Side-chain replacements in a minibinder against prefoldin subunit alpha

The binder covered a stretch of helix and the neighbouring strands of its target, prefoldin subunit alpha from a Candidatus Bathyarchaeota archaeon. The helix offered a mix of nonpolar, small polar and acidic side chains, while the strands presented hydrophobic residues alongside basic ones.

Target sequence: MMAKVNEEELRKLLMEHRLLETSVAAIQSRLNIIEASLTEILMANSTLEGIKGKPKGSKILVPIGAGSFIRTELADPEKIIMGIGAGVSIERSLEDSIYELKARQAELEQLKASLEQQLAQAASRLEEKRRTISTLLKERGGAR

Starting binder, 64 residues: SQSFAQAMLSRVVVAEDEKGLRPAAKPVRYWLEQNYPGDKEEQERLLEEFRREYRRLAEILKEQ

A model of the two together, with the target as the first chain:
């Protein structure tokens, strides 16, 4: 009776541990996506801040990939074509564009913080499961 | 392989004057803090590499 109960308990704990490992990996994957999105938003905002106050015709270098740039001139630094999702773009003022990018950043930072908290809780539970399983395995080996 | 500065600069518009450098360095610092946590010395080394290359490109732009 005791050995049968320990075996069922161990099997349940191993299954729960495996499911929790999968959950931890999923949360980490979501965090990686958010970090990439935050980096993109910060880069876009840095460009807008860098051209703020510059007149029409100001010289800039625009990256084209492969470590290469083209020389350009700002045609209209006060109007930005902002992507708003689903392949749609709208025209916004420079100041409104900076404001919207900061709002998107704040939203993603809040989501990141929530997921980091969930990850910490899941990792703690995973460690608790590992210790419990280790103890049960030790009791099975020691019972001899 | 591509240097750290080249990788970061592939994502940044370079302005003719140094006013663009300060805002451009912010996301680079953010990335370094996420990818080199607790290693302030390496963060600063790589950030200075970025600044140096940004300034070089800005000078090239001014020559026209």
């Amino acid at each position: 009776m005791m050995a049968k109960v320990n075996e069922e308990e161990l099997r349940k704990l191993l299954m729960e541990h495996r499911l929790l490992e999968t959950s931890v990996a999923a949360i980490q994957s979501r965090l990686n996506i958010i970090e990439a999105s935050l980096t993109e938003i910060l880069m876009a905002n840095s460009t807008l801040e860098g051209i703020k106050g510059k007149p029409k015709g100001s010289k800039i270098l625009v990256p084209i990939g492969a470590g290469s740039f083209i020389r350009t001139e700002l045609a209209d630094p006060e109007k930005i074509i902002m992507g708003i999702g689903a392949g749609v773009s709208i025209e916004r003022s420079l100041e409104d564009s900076i404001y919207e990018l900061k709002a998107r950043q704040a939203e993603l930072e809040q989501l990141k913080a929530s997921l980091e908290q969930q990850l910490a809780q899941a990792a703690s539970r995973l460690e608790e499961k590992r210790r419990t399983i280790s103890t049960l395995l030790k009791e099975r080996g020691g019972a001899r | 392989s591509q240097s750290f500065a080249q990788a970061m600069l592939s994502r940044v518009v370079v302005a003719e004057d140094e006013k663009g450098l300060r805002p451009a360095a912010k996301p680079v610092r953010y990335w370094l803090e996420q990818n080199y946590p607790g290693d302030k010395e390496e963060q600063e080394r790589l950030l200075e590499e970025f600044r140096r290359e940004y300034r070089r490109l800005a000078e090239i732009l001014k020559e026209q």

All structures and outcomes were computed rather than measured, with each change in binding reflecting how a prediction judged the variant's interface.

The first trial combined Asp17Tyr + Leu61Phe. Binder Asp17 had formed a salt bridge with target Lys54, while binder Leu61 lay against target Lys59, Ile60 and Leu61 and made a backbone hydrogen bond to target Arg71. Predicted recognition of the target was poorer than at the start. The phenylalanine kept the packing but lost the hydrogen bond, and the tyrosine found no steady partner. New salt bridges elsewhere apparently did not compensate.

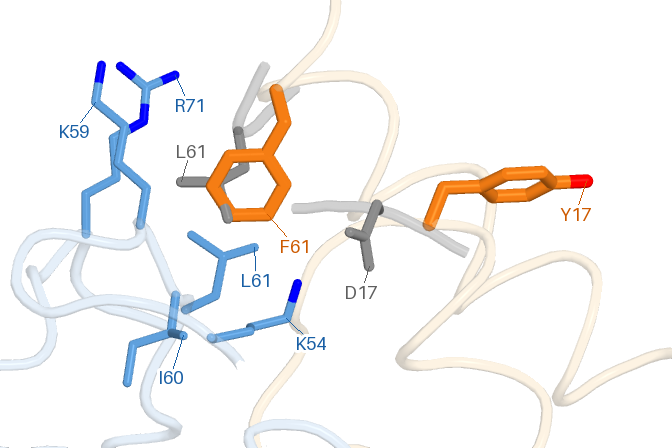
Asp17Tyr + Leu61Phe, with old side chains in gray, new ones in orange, and target Lys54, Lys59, Ile60, Leu61 and Arg71 in blue. Only one of the repeated predictions is pictured each time, with dashes for its possible hydrogen bonds; some don't hold up in repeat predictions, and the text doesn't count them.

Val12Ile + Pro23Asn replaced a loop valine touching target Met43 and a second-helix proline touching target Ser46 and Glu49. The pair made the starting design a better predicted binder and was carried forward. The isoleucine brushed target Leu61, Pro63 and Phe69, the asparagine added target Gly50 to the proline's contacts, and binder Lys19 gained a hydrogen bond to the backbone of target Lys52. Neither replacement could be credited alone.

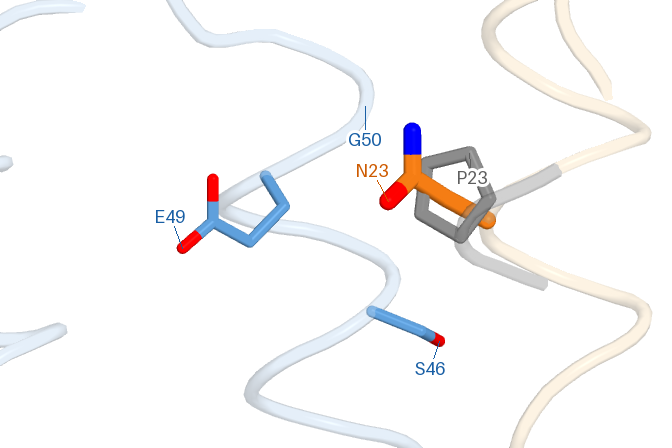
Pro23Asn beside target Ser46, Glu49 and Gly50.

Val14Ala + Ala25Glu changed a loop valine that packed against target Leu61 and paired with its backbone, and a helical alanine without steady target contact. The modelled effect, relative to the best design so far, was to reduce binding sharply. The backbone bond survived and the glutamate found no partner. A smaller hydrophobic surface may have mattered, but the two effects were not separated.

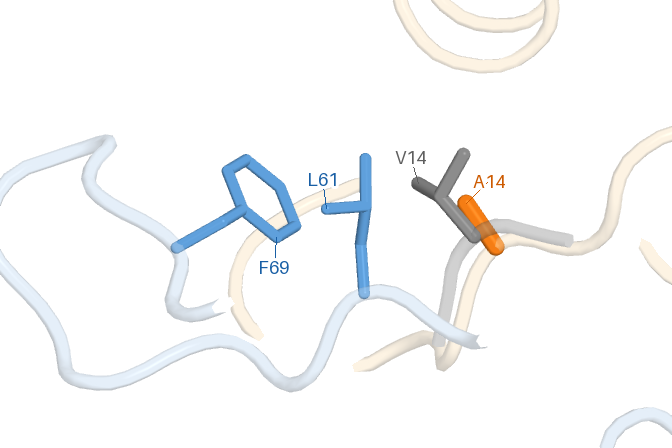
Val14Ala with target Leu61 and Phe69.

Val13Phe enlarged a loop residue that rested on target Thr47 and Ile60. It left the predicted hold on the target looser. The phenylalanine took over the backbone pairing with target Leu61 from binder Val14, and binder Asp17 lost its salt bridge, suggesting that the ring shifted the loop's register.

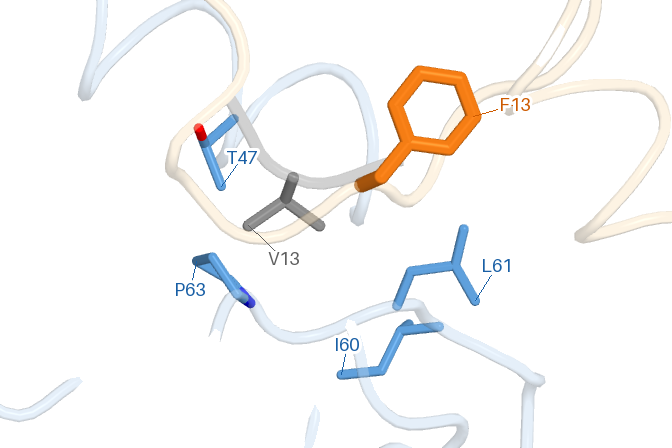
Val13Phe among target Thr47, Ile60, Leu61 and Pro63.

Val14Leu lengthened the binder residue paired with target Leu61. It greatly impaired computed binding. The local contacts persisted, but binder Lys19 lost its hydrogen bond and binder Asn23 lost some packing. Valine's branched shape favors an extended backbone and may have positioned this loop better than leucine or alanine.

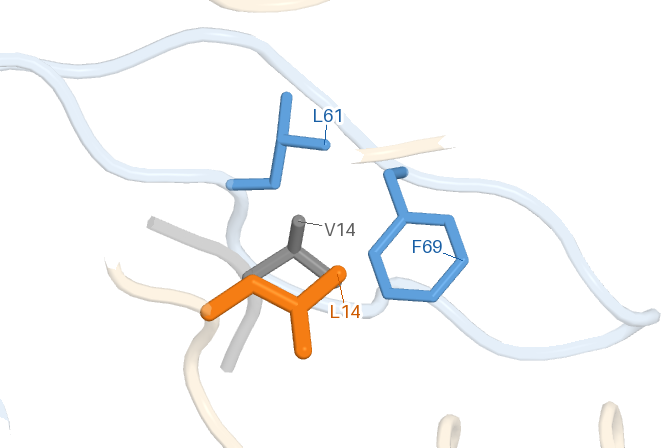
Val14Leu beside target Leu61 and Phe69.

Ala24Arg replaced a second-helix alanine that only grazed target Ser46. Predicted recognition was far poorer in this variant. The arginine reached target Thr47, but binder Asn23 lost target Glu49 and Gly50, and binder Lys19 lost its hydrogen bond. The long side chain probably displaced the helix.

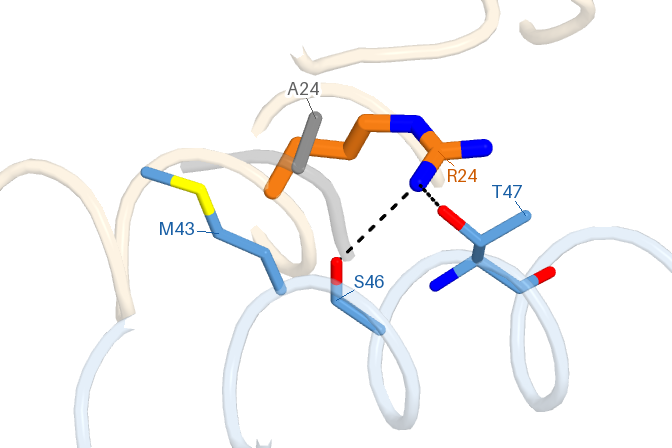
Ala24Arg with target Met43, Ser46 and Thr47.

Val13Arg put a charge where valine had touched target Thr47 and Ile60. Relative to the best design so far, it made a much poorer predicted binder. The variant could not be placed reliably on the target. As with phenylalanine, the site seemed ill suited to a large side chain, and burying a charge could have added to the cost.

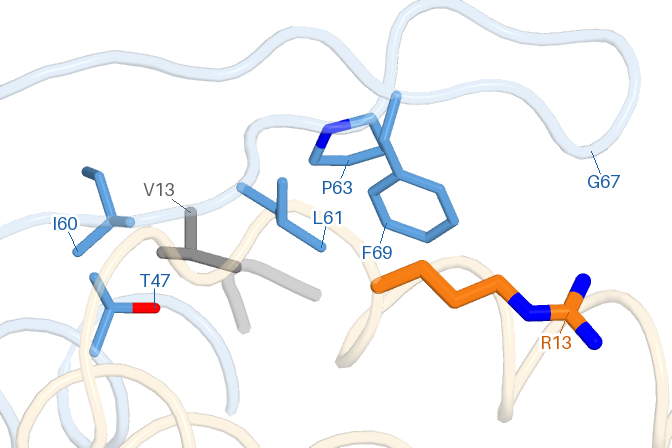
Val13Arg laid onto the earlier design's pose, near target Thr47, Ile60, Leu61 and Phe69.

Ile60Thr altered a third-helix residue whose backbone hydrogen-bonded to target Arg71. It did essentially nothing to modelled binding and was not kept. The threonine only skimmed target Leu61 and Arg71, suggesting that the isoleucine side chain had contributed little.

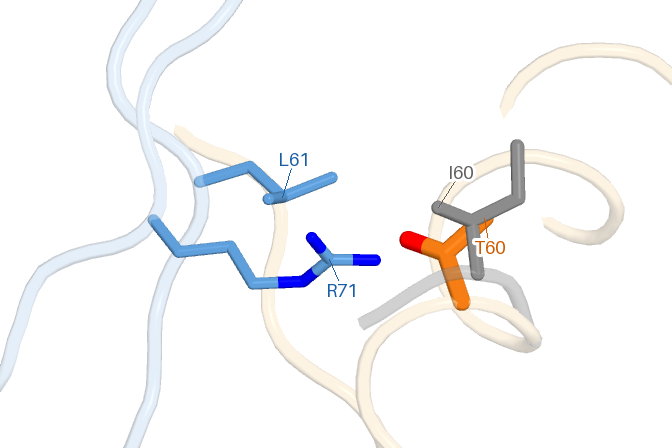
Binder Ile60Thr near target Leu61 and Arg71.

Ile12Tyr replaced the loop residue lightly touching target Leu61, Pro63 and Phe69. It left the expected hold much looser. The tyrosine settled on target Met43, as the original valine had. The ring may have been too bulky for this position, though the contacts did not explain the size of the loss.

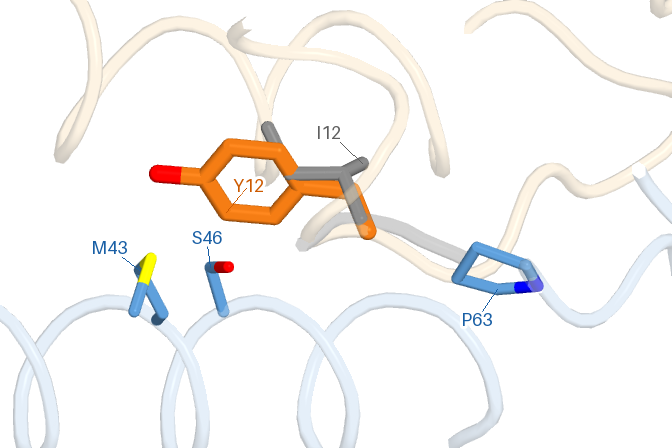
Ile12Tyr with target Met43, Ser46 and Pro63.

Asp17Phe + Tyr30Ile changed the aspartate paired with target Lys54 and a second-helix tyrosine that hydrogen-bonded to target Glu35 and leaned on target Leu42. Together they severely impaired predicted binding. No dependable arrangement of the complex emerged. Both replacements removed polar groups with partners on the target, so either or both could have been responsible.

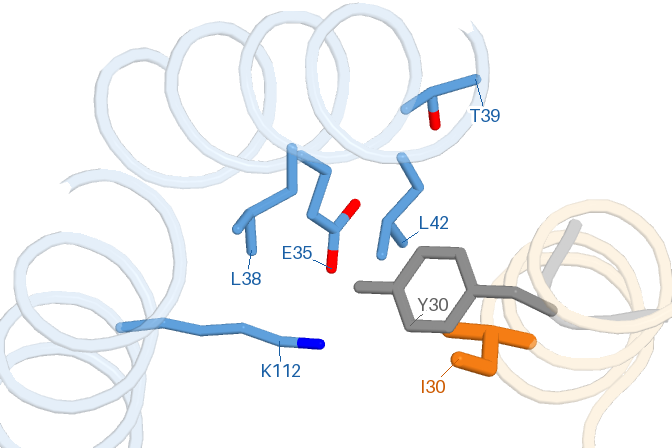
Tyr30Ile among target Glu35, Leu38, Thr39, Leu42 and Lys112.

Leu61Lys replaced the binder's third-helix leucine, which covered target Lys59, Ile60 and Leu61 and bonded through its backbone to target Arg71. Computed recognition was poorer. The lysine made no lasting contact, plausibly because a positive charge suited neither the hydrophobic patch nor its basic neighbours.

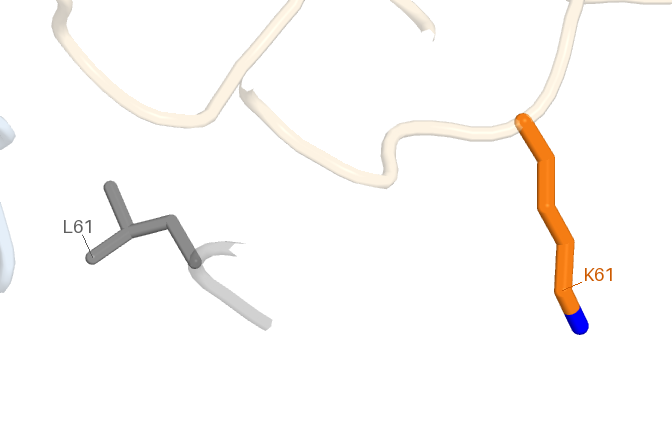
Binder Leu61Lys, with the old binder laid onto the new pose and no target residue close enough to draw.

Ala15Tyr + Glu16Leu changed two loop residues that both grazed target Lys59, the alanine also brushing target Lys54. The pair made a poorer predicted binder than the best design so far. Yet the tyrosine hydrogen-bonded to the backbone of target Thr47 and touched target Gly50, Ile51, Lys54 and Ile60, while the leucine stayed peripheral. Losing a negative charge may have outweighed those gains, or the ring may have fitted awkwardly.

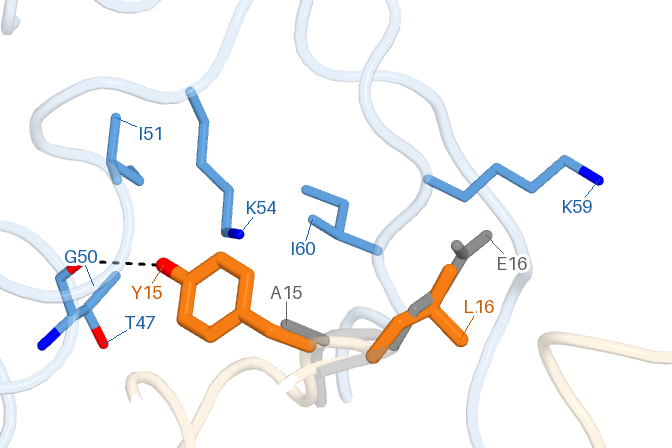
Ala15Tyr + Glu16Leu with target Thr47, Gly50, Ile51, Lys54, Lys59 and Ile60.

Asp17Asn exchanged the partner of target Lys54 for a neutral residue of similar shape. Its modelled effect was to reduce binding. The asparagine had no steady contact, pointing to charge as the useful property here, in keeping with the earlier aromatic replacements.

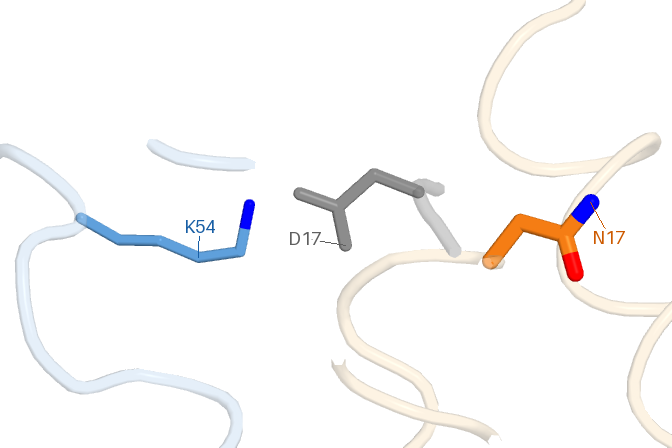
Asp17Asn near target Lys54.

Glu16Gln neutralized the adjacent loop residue, which lightly touched target Lys59. It left the predicted hold looser. The contacts were unchanged and offered no explanation, although longer-range attraction to the target's lysines could account for this result and partly for the one involving leucine.

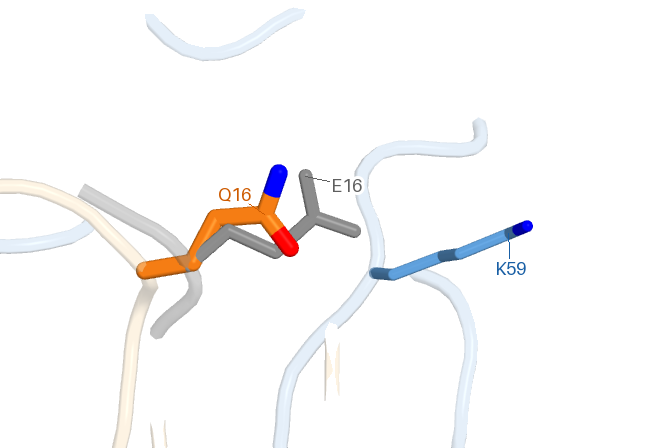
Glu16Gln near target Lys59.

Lys19Gln replaced a second-helix lysine that touched target Gly50 and hydrogen-bonded to the backbone of target Lys52. It had no appreciable effect on computed binding and was not kept. The glutamine merely brushed target Glu49, so the lysine's contacts appeared dispensable.

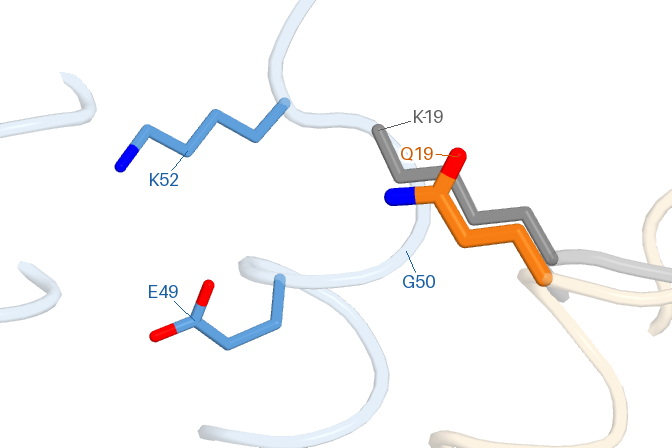
Lys19Gln with target Glu49, Gly50 and Lys52.

Ala15Met lengthened the loop alanine that skimmed target Lys54 and Lys59. Predicted recognition was better, and the replacement was carried forward. The methionine lay against target Thr47, Gly50 and Lys54, while binder Glu16 gained a salt bridge to target Lys59. The flexible, nonpolar chain probably filled space beside the glycine that alanine had left empty.

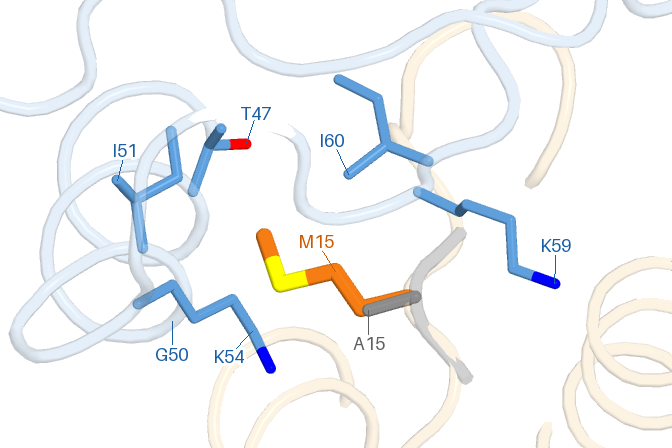
Ala15Met among target Thr47, Gly50, Ile51, Lys54, Lys59 and Ile60.

Arg11Asn shortened a first-helix residue that formed a salt bridge with target Glu40 and rested on target Met43. It gave a predicted binder equivalent to the best design so far and was not kept. The asparagine retained only the packing, suggesting that this salt bridge added little.

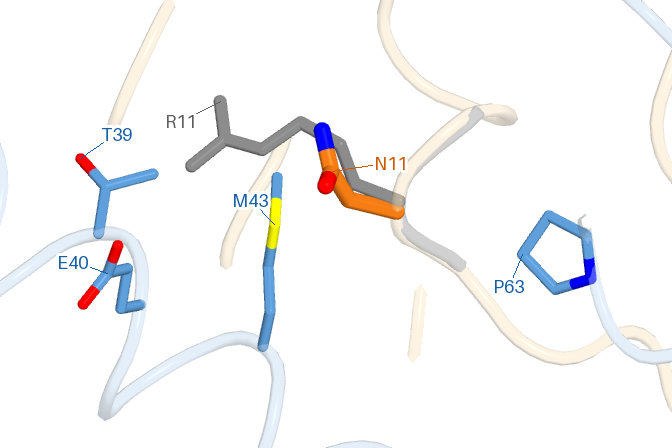
Arg11Asn with target Thr39, Glu40, Met43 and Pro63.

Ala24Leu enlarged the helical alanine grazing target Ser46. It impaired modelled binding. The leucine pressed against that serine, but binder Pro27 lost contact with it and binder Asn23 lost target Glu49. As with arginine, added bulk seemed to unseat the helix.

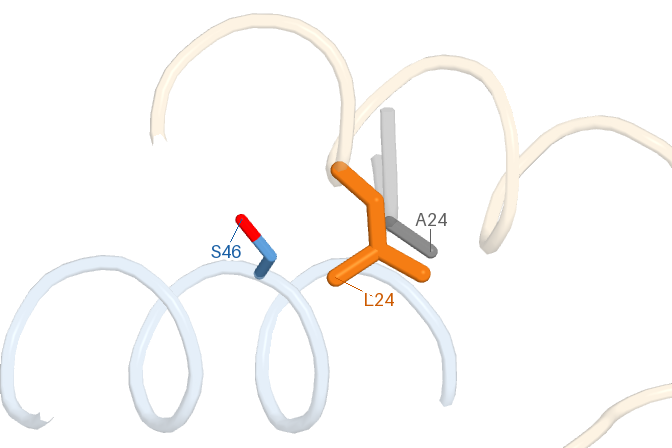
Ala24Leu beside target Ser46.

The best design overall carried Val12Ile + Ala15Met + Pro23Asn. It was predicted to bind far better than the starting design, with a confidently modelled interface.

Final sequence: SQSFAQAMLSRIVVMEDEKGLRNAAKPVRYWLEQNYPGDKEEQERLLEEFRREYRRLAEILKEQ

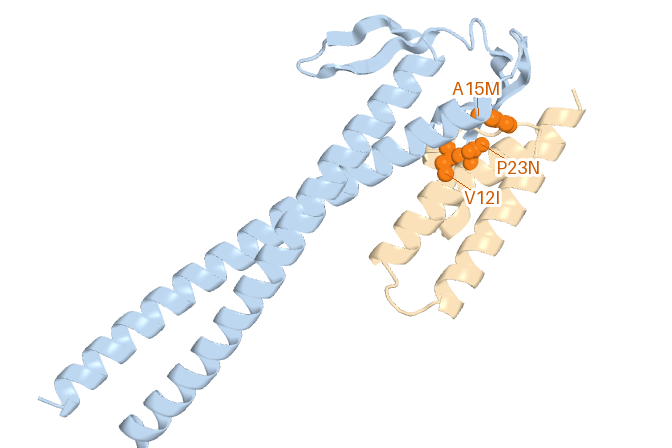
The whole final complex, with the target pale blue, the binder pale orange and the side chains that differ from the start as orange spheres.

The predictions favored a closely fitted binder loop: compact valines at 13 and 14 against target Ile60 and Leu61, methionine at 15 over target Thr47 and Gly50, and acidic residues at 16 and 17 facing target Lys59 and Lys54. Binder Ile12 and Asn23 were favored as a pair. In the binder's helices, the preference was for a small residue at 24 and leucine at 61. Binder Pro27, Tyr30, Gln34 and Leu57 also lined the interface, though none was varied alone, while binder positions 11, 19 and 60 each tolerated a neutral polar replacement.

The predictions disfavored bulky residues at binder positions 12, 13 and 24, resizing the valine at 14, neutralizing 16 or 17, and a positive charge at 61. Added bulk tended to fare poorly when its new contacts came at the expense of those its neighbours already made.